Client: My target is a bacterial toxin: MKPFAWRPEKNAQLLAERRLCFEAVVVAIEAGDLLDVLEHPNPQRYPGQRILVVRLHGYIHLVPMIETEEHLFLKTIIPSRKANRVYNPSTPPGPES

My starting nanobody is: EVQLQASGGGLVQPGGSLRLSCAASGISLRYVVPSWYRQAPGKQREVVATIRGNGRTNYQDSVEGRFTISRDMAKNTVYLQMNSLKPEDTAVYFCNAPDLLNPNDNYWGQGTQVTVSS

Co-folded model of the target and the binder:
């Protein structure tokens, strides 16, 4: 498997603003908390892009990723209420429609 | 633009079977996680079955073992095979495939009526 990579500036931003970091994503993947891999919704504009569905700190996050020749490049980390509802069955359904 | 159209409902006897179809347009099932929902009269809409991108499925306890969710990527269609139907399964069935990256999108179509009655 290719090594993971990311922009250090983005990582620092995620850590400072949301207490999230790409190292935690890597740890979660290695611990078996990669729950799904989805294709990007616009494959014509973003060929080869995928979305990792990862459990971090008990909550589901979406991690857009690009495979390059040398790396699996992680772009950002997005907590997702919709994905949490689907992938985390211990979470009760919300009242929203 | 994005449409999810559920079909295949009808009237069936207890113990019977139906196969529901949900054809998607304007969005690819490769990037979404489709789910079947149902709503009985006077009740809240509830999730019945989900199929993940990796093919793993989840079912409501009351339908597990009787219902099977599946998909055909070439037809951009998701299915719900319903076997051993009970009167408690009577409801309008909906398919939904939310865009997980867009917090404001939620794709609902018209439902299809399933009635289980002797």
């Amino acid at each position: 498997m290719k090594p993971f990579a990311w922009r250090p500036e983005k990582n620092a931003q995620l850590l400072a603003e949301r207490r999230l970091c790409f190292e935690a994503v890597v740890v979660a993947i290695e611990a078996g908390d990669l729950l799904d891999v989805l294709e990007h919704p616009n494959p014509q504009r973003y060929p080869g892009q995928r979305i990792l569905v990862v459990r971090l700190h008990g909550y589901i996050h979406l991690v857009p990723m690009i495979e390059t020749e040398e790396h699996l490049f992680l772009k950002t980390i997005i907590p997702s209420r919709k994905a949490n509802r689907v992938y985390n069955p211990s979470t009760p359904p919300g009242p929203e429609s | 633009e994005v449409q999810l159209q559920a079909s295949g409902g009808g009237l069936v006897q207890p113990g019977g079977s139906l196969r529901l179809s949900c054809a998607a347009s304007g969005i690819s099932l490769r990037y979404v996680v489709p789910s079947w929902y149902r709503q009985a009269p006077g009740k809240q809409r509830e999730v019945v079955a989900t199929i993940r991108g990796n093919g793993r499925t989840n079912y409501q306890d009351s339908v597990e073992g009787r219902f099977t969710i599946s998909r055909d990527m070439a037809k951009n269609t998701v299915y719900l095979q319903m076997n051993s139907l009970k009167p408690e399964d009577t409801a309008v069935y909906f398919c939904n495939a939310p865009d997980l990256l867009n917090p404001n999108d939620n794709y609902w179509g018209q439902g299809t009526q399933v009635t289980v009655s002797s």

How does it sit?

Consultant: Structures and effects on binding alike come from computation, not experiment. Numbering is sequential along each chain. The binder's CDR1 rests on target residues Leu38 to Pro41, Val86 and Tyr87. CDR2 hydrogen-bonds to the target's strand at Leu35 and Asp36, and touches Tyr87. CDR3 lies against the target's helical Lys82 and Ala83, reaching strand residues Ile51 and Leu62.

Client: What is the expected effect of R52F on the binder?

Consultant: It is expected to enhance binding, and becomes the running best. In CDR2, Arg52 packs against target Tyr87, whereas Phe52 also covers Val86. An uncharged ring probably suits this hydrophobic patch better.

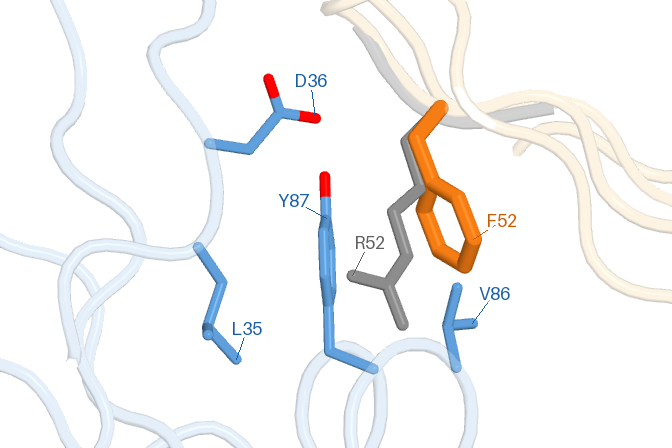
R52F near target Val86 and Tyr87, with the old side chain gray, the new one orange and target residues blue. Each close-up shows one of several predicted models, with close polar atoms joined by dashes; the text counts only contacts that most of the models share.

Client: Is G53D a gain, a loss or neutral?

Consultant: A large predicted loss, with no reliable binding pose. Gly53 makes a backbone hydrogen bond to target Asp36. Aspartate may crowd that strand and repel its acidic side chain.

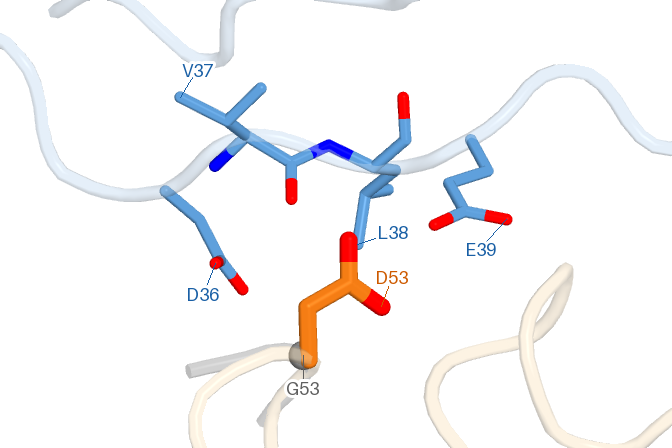
G53D laid onto the earlier pose, beside target Asp36 to Glu39.

Client: Would it bind better or worse after V33T+N58E+P98I+P103R?

Consultant: Much worse, the prediction says, and no convincing complex forms. In the running best, Val33 contacts target Leu38, Val86 and Tyr87, Pro98 and Pro103 lie by target Lys82, and Asn58 has no lasting contact. Polar threonine on a hydrophobic patch, or arginine near lysine, could hurt, but neither is isolated.

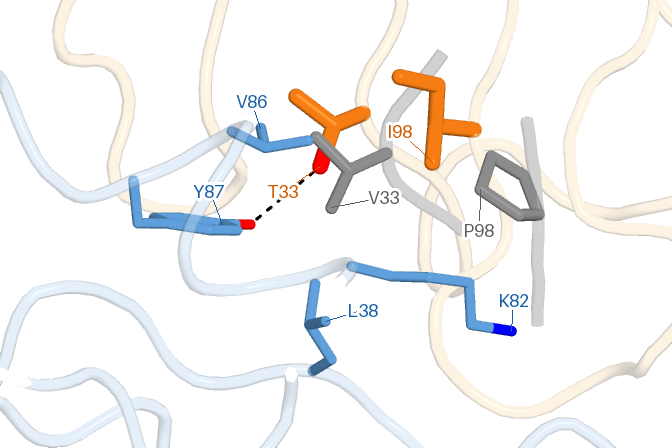
V33T and P98I with target Leu38, Lys82, Val86 and Tyr87.

Client: How does binding shift, if at all, with D105L?

Consultant: Predicted binding hardly shifts, so Asp105 stays. Either residue at this CDR3 position bonds to target Lys82 through backbone, which may explain the tolerance. Binder Leu101 picks up target Pro41, while binder Pro98 loses Lys82.

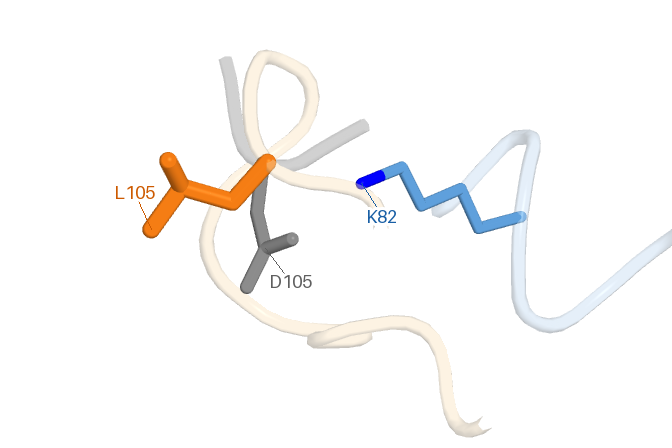
D105L beside target Lys82.

Client: What should I expect from I27L+R56Y+L101I?

Consultant: It is expected to diminish binding sharply, leaving no dependable pose. Ile27 and Arg56 only graze target Pro41 and Leu35, while Leu101 sits against target Ile51 and Leu62. Branching nearer the backbone might spoil that fit, though any of the three could be responsible.

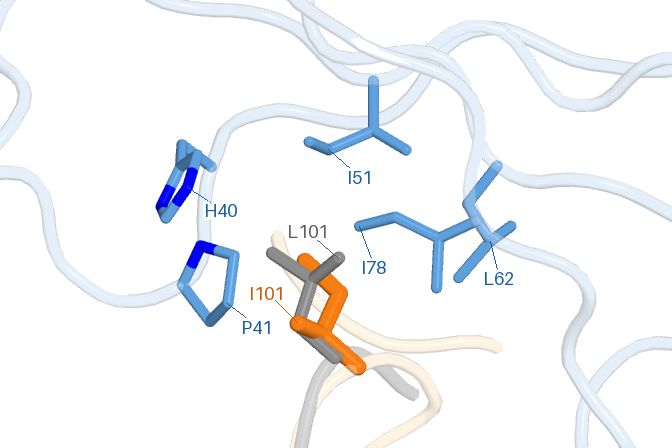
L101I among target His40, Pro41, Ile51, Leu62 and Ile78.

Client: How would you label L101F+N104D+N106E?

Consultant: A predicted gain, and the new running best. Phe101 keeps leucine's contacts and adds target Pro41 and Ile78. Position 104 goes from brushing target Lys82 to a backbone hydrogen bond. Position 106, previously free, now packs on Lys82 and forms a salt bridge with target Arg85. CDR3 also gains backbone bonds to target Ser80 and Arg81. Broader packing and complementary charge may both contribute.

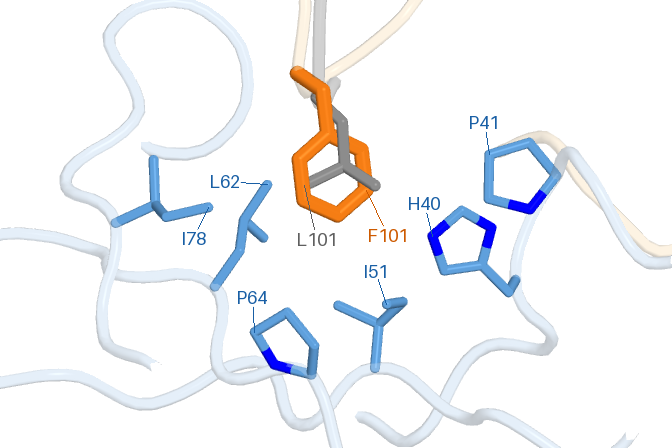
L101F with target Pro41, Ile51, Leu62 and Ile78.

Client: Better or worse with V33I+G53S+P98V+L100F?

Consultant: Better, as modelled, so all four join the running best. Phe100 keeps leucine's contacts with target Leu62, Lys82 and Ala83, loses the Ser80 bond, and adds Leu38, Val86 and Tyr87, which Ile33 touches more lightly than valine does. Ser53 adds a hydrogen bond to target Val37's backbone, and Val98, like proline, rests on Lys82. Binder Phe101 trades target Leu62 and Ile78 for Leu38, Glu39 and His40. This step alone cannot divide the credit.

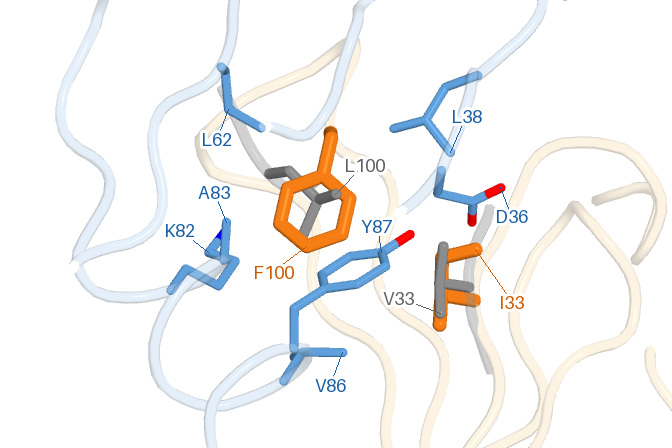
L100F and V33I with target Leu38, Leu62, Ala83, Val86 and Tyr87.

Client: Does N102L shift binding?

Consultant: Not appreciably in the prediction, so Asn102 stays. Neither side chain holds a steady target contact, so leucine presumably has nothing to bury against. Binder Ser53's bond to target Val37 drops out without evident cost.

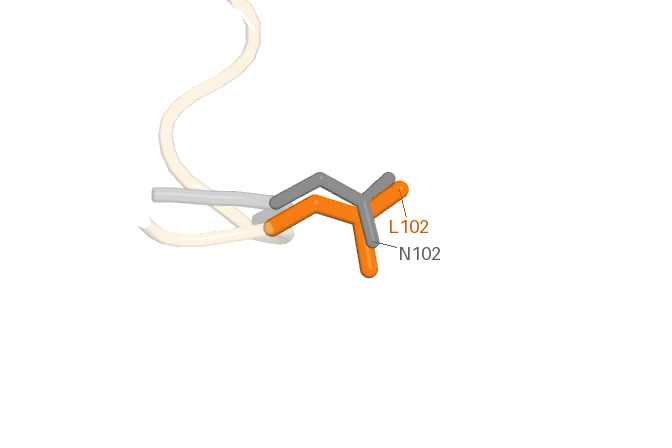
N102L, with no target residue close enough to draw.

Client: What effect should F100R have?

Consultant: It is expected to diminish binding severely, and no credible pose remains. Phe100 sits among target Leu38, Leu62, Ala83, Val86 and Tyr87. Arginine would bring charge into that hydrophobic pocket, next to positive Lys82, which is probably costly.

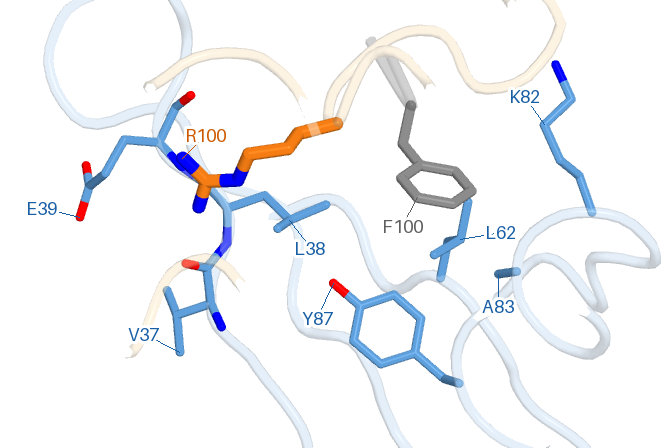
F100R laid onto the earlier pose, near target Leu38, Leu62, Lys82 and Tyr87.

Client: Gain, loss or neutral for F52R+S53G+F100L+F101L?

Consultant: A large computed loss. All four restore starting residues. Positions 52 and 100 lose target Val86, position 53 loses its bond to target Val37, and position 101 gives up target Leu38 and Glu39. Thinner packing across the site is a likely cause.

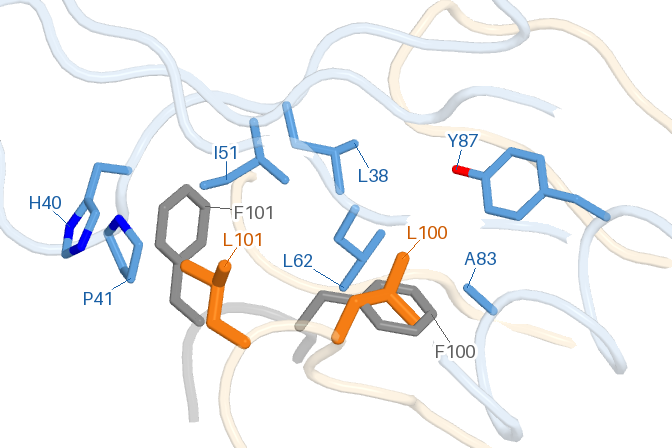
F100L and F101L with target Leu38, Pro41, Ile51 and Tyr87.

Client: Would I33Y+F100T+F101Y+D104N bind better or worse?

Consultant: Far worse, by prediction, without a trustworthy pose. Both phenylalanines pack extensively around target Leu38, while Ile33 and Asp104 touch the target only lightly. Threonine may underfill the pocket and the tyrosines may crowd their surroundings, but these effects cannot be separated.

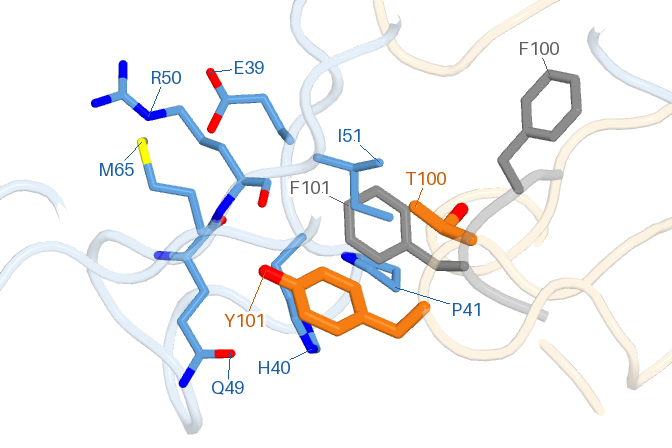
F101Y and F100T with target Glu39, His40, Pro41 and Ile51.

Client: Which way does F100L alone shift binding?

Consultant: Downward, in the model. Leucine keeps most of the pocket but misses target Val86. Binder Ile33 settles against target Val86 and Tyr87, and binder Ser53 loses its Val37 bond. The larger ring apparently fills this space better.

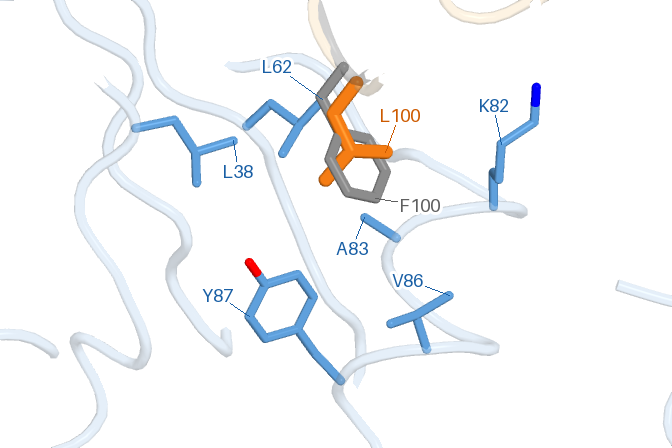
F100L among target Leu38, Leu62, Ala83, Val86 and Tyr87.

Client: What do you expect of Y31L?

Consultant: It is expected to diminish binding. In CDR1, Tyr31 spans target Glu39, His40 and Pro41, while leucine reaches only Pro41. A broad, flat ring seems to suit this stretch.

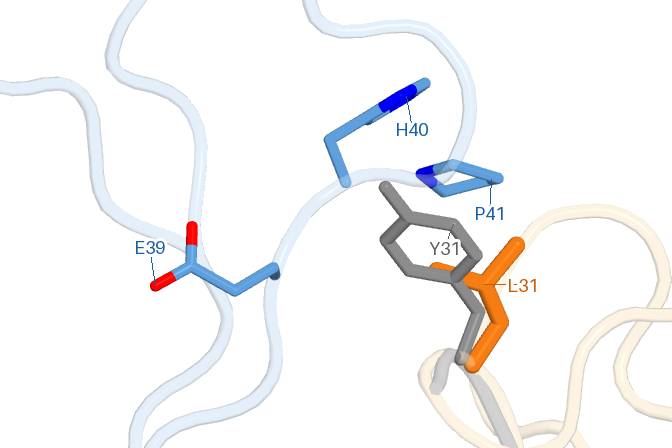
Y31L beside target Glu39, His40 and Pro41.

Client: What label fits Y31L+F100Y+F101W+D104E?

Consultant: A large predicted loss. Leu31 again holds only target Pro41, and Tyr100 loses target Lys82 and Val86. Trp101 leaves target Leu38 but reaches Gln49 and Arg50 and bonds to Glu39's backbone. Glu104 gains a backbone bond to Lys82 as binder Pro103 loses one. The drop exceeds that of Y31L alone, so the others probably add a net cost despite their new bonds.

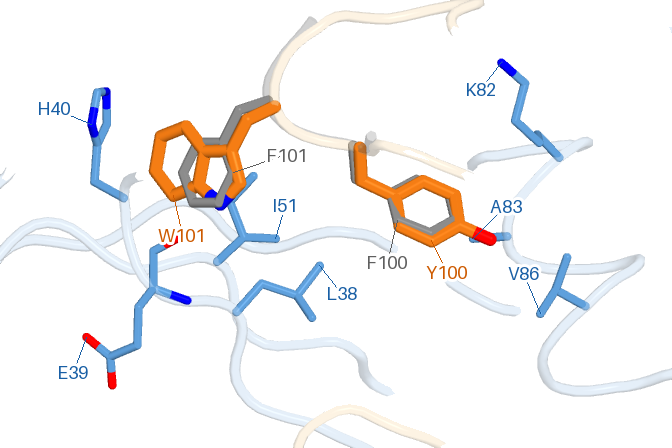
F101W and F100Y with target Leu38, Glu39, Ile51, Lys82 and Val86.

Client: Is Y31K+I33G+S53I+D105I better or worse?

Consultant: Much worse in the prediction, with no well-defined complex. It removes the ring lying on target Glu39 to Pro41 and replaces the small serine at target Asp36 and Val37 with a bulky residue. Either could matter. Ile33 and Asp105 make only glancing contacts, but cannot be cleared.

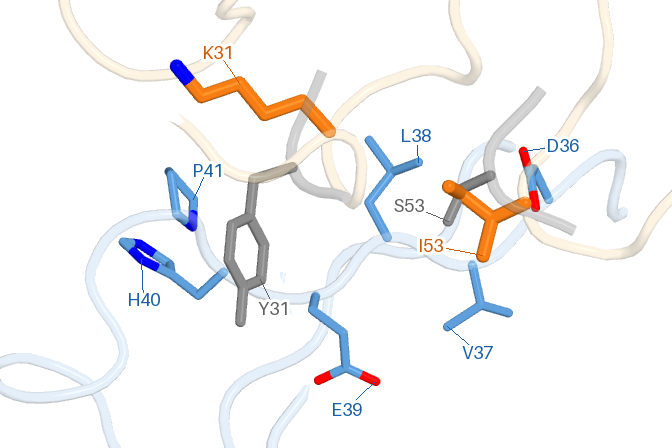
S53I and Y31K along target Asp36 to Pro41.

Client: How does binding shift with S53G?

Consultant: It is predicted to shift downward. Glycine keeps the backbone bond to target Asp36 but loses the one to Val37. Serine's hydroxyl plausibly helps, although that bond also vanishes harmlessly with N102L, so glycine's flexibility may matter too.

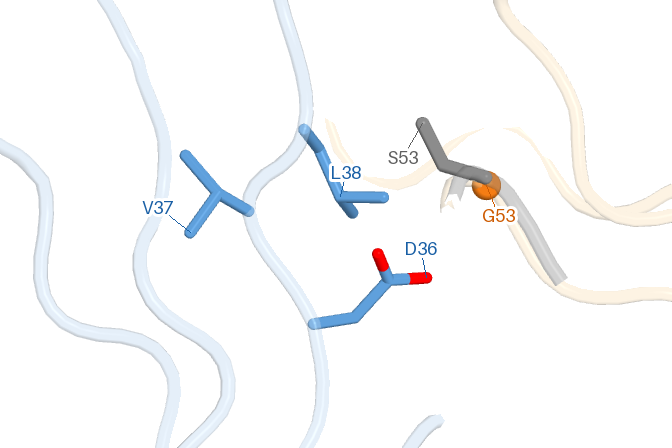
S53G beside target Asp36, Val37 and Leu38.

Client: What is Y31I expected to do?

Consultant: Diminish predicted binding greatly. Isoleucine keeps target Pro41 and loses Glu39 and His40, just as leucine does. That again argues for the ring, but the contacts don't explain the steeper fall.

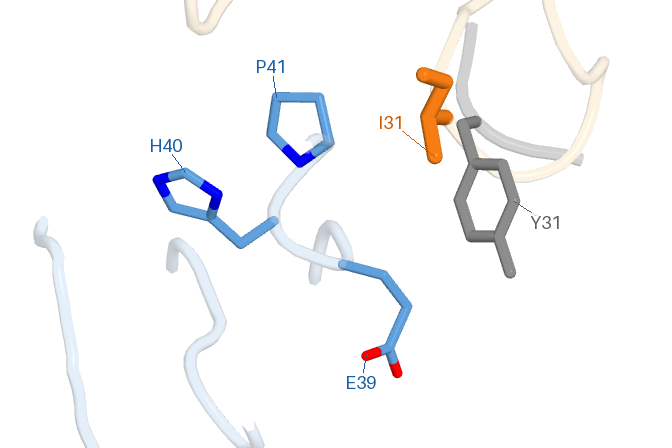
Y31I beside target Glu39, His40 and Pro41.

Client: And the label for N58K+D99Q+D105N?

Consultant: Neutral, as computed, so none is kept. Position 58 still only skims the target near Pro89, and position 105 near Lys82. Gln99 gains target Pro41 where aspartate has no steady partner, and binder Asp104 forms a salt bridge with Lys82. Binder Phe101, however, exchanges target Leu38, Glu39 and Pro41 for Pro64 and Ile78. These changes may cancel.

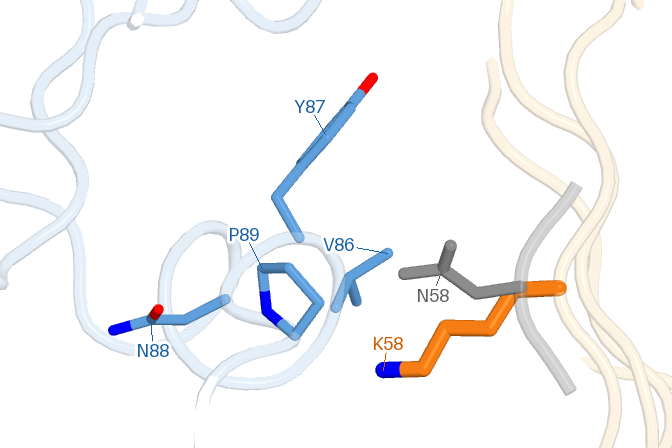
N58K near target Val86 to Pro89.

Client: Would F100L+F101L+E106Q leave it better or worse?

Consultant: Far worse, according to the prediction. Leu100 loses target Leu62 and Val86, and Leu101 loses target Leu38 and Glu39. Gln106 cannot keep the salt bridge to target Arg85, and the binder's framework Tyr37 loses its hydrogen bond there too. New CDR3 backbone bonds to target Lys82 don't compensate. The fall exceeds F100L's alone, suggesting that the ring at 101, the charge at 106, or both matter.

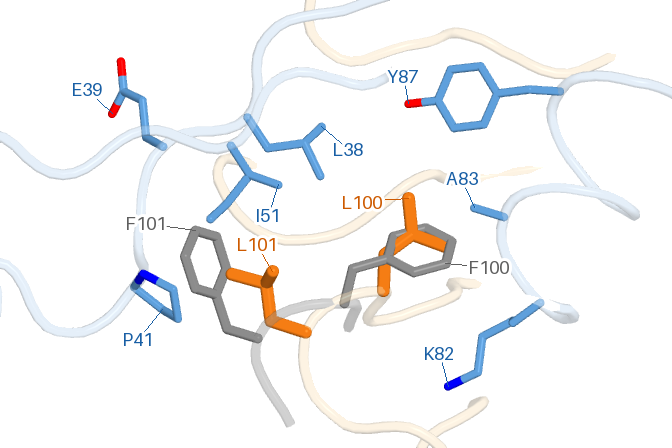
F100L and F101L with target Leu38, Glu39, Ile51 and Tyr87.

Client: Which design comes out best overall?

Consultant: The one carrying V33I+R52F+G53S+P98V+L100F+L101F+N104D+N106E. Its predicted binding is far better than the start's, with moderate confidence in the interface.

Its sequence is: EVQLQASGGGLVQPGGSLRLSCAASGISLRYVIPSWYRQAPGKQREVVATIFSNGRTNYQDSVEGRFTISRDMAKNTVYLQMNSLKPEDTAVYFCNAVDFFNPDDEYWGQGTQVTVSS

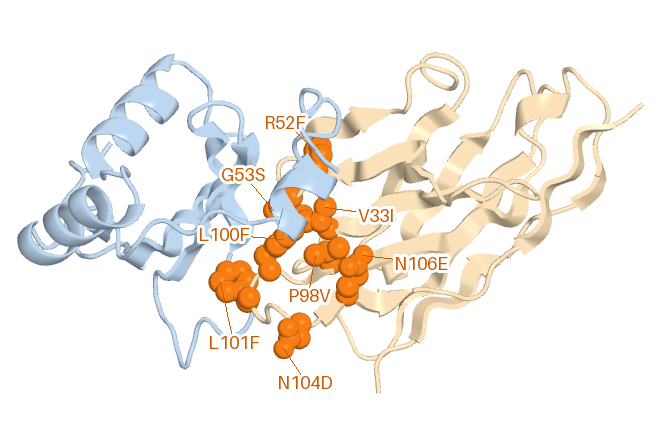
The final complex, target pale blue and binder pale orange, with side chains that differ from the start as orange spheres.

Client: So what does this target want from a binder?

Consultant: The predictions favor aromatic rings on its hydrophobic surfaces: binder Phe100 in the pocket around target Leu38, Leu62 and Ala83, Phe52 over target Val86 and Tyr87, and Tyr31 along target Glu39 to Pro41. They also favor small, polar Ser53, which with Asn54 hydrogen-bonds to the target's Leu35 to Val37 strand. Phe101 against target Pro41 and Ile51, and acidic Glu106 facing target Arg85, look useful, though their support comes only from combined substitutions.

Binder positions 102 and 105 tolerate leucine without predicted benefit. The predictions argue against arginine or leucine at 100, leucine or isoleucine replacing the ring at 31, and aspartate or glycine replacing the serine at 53.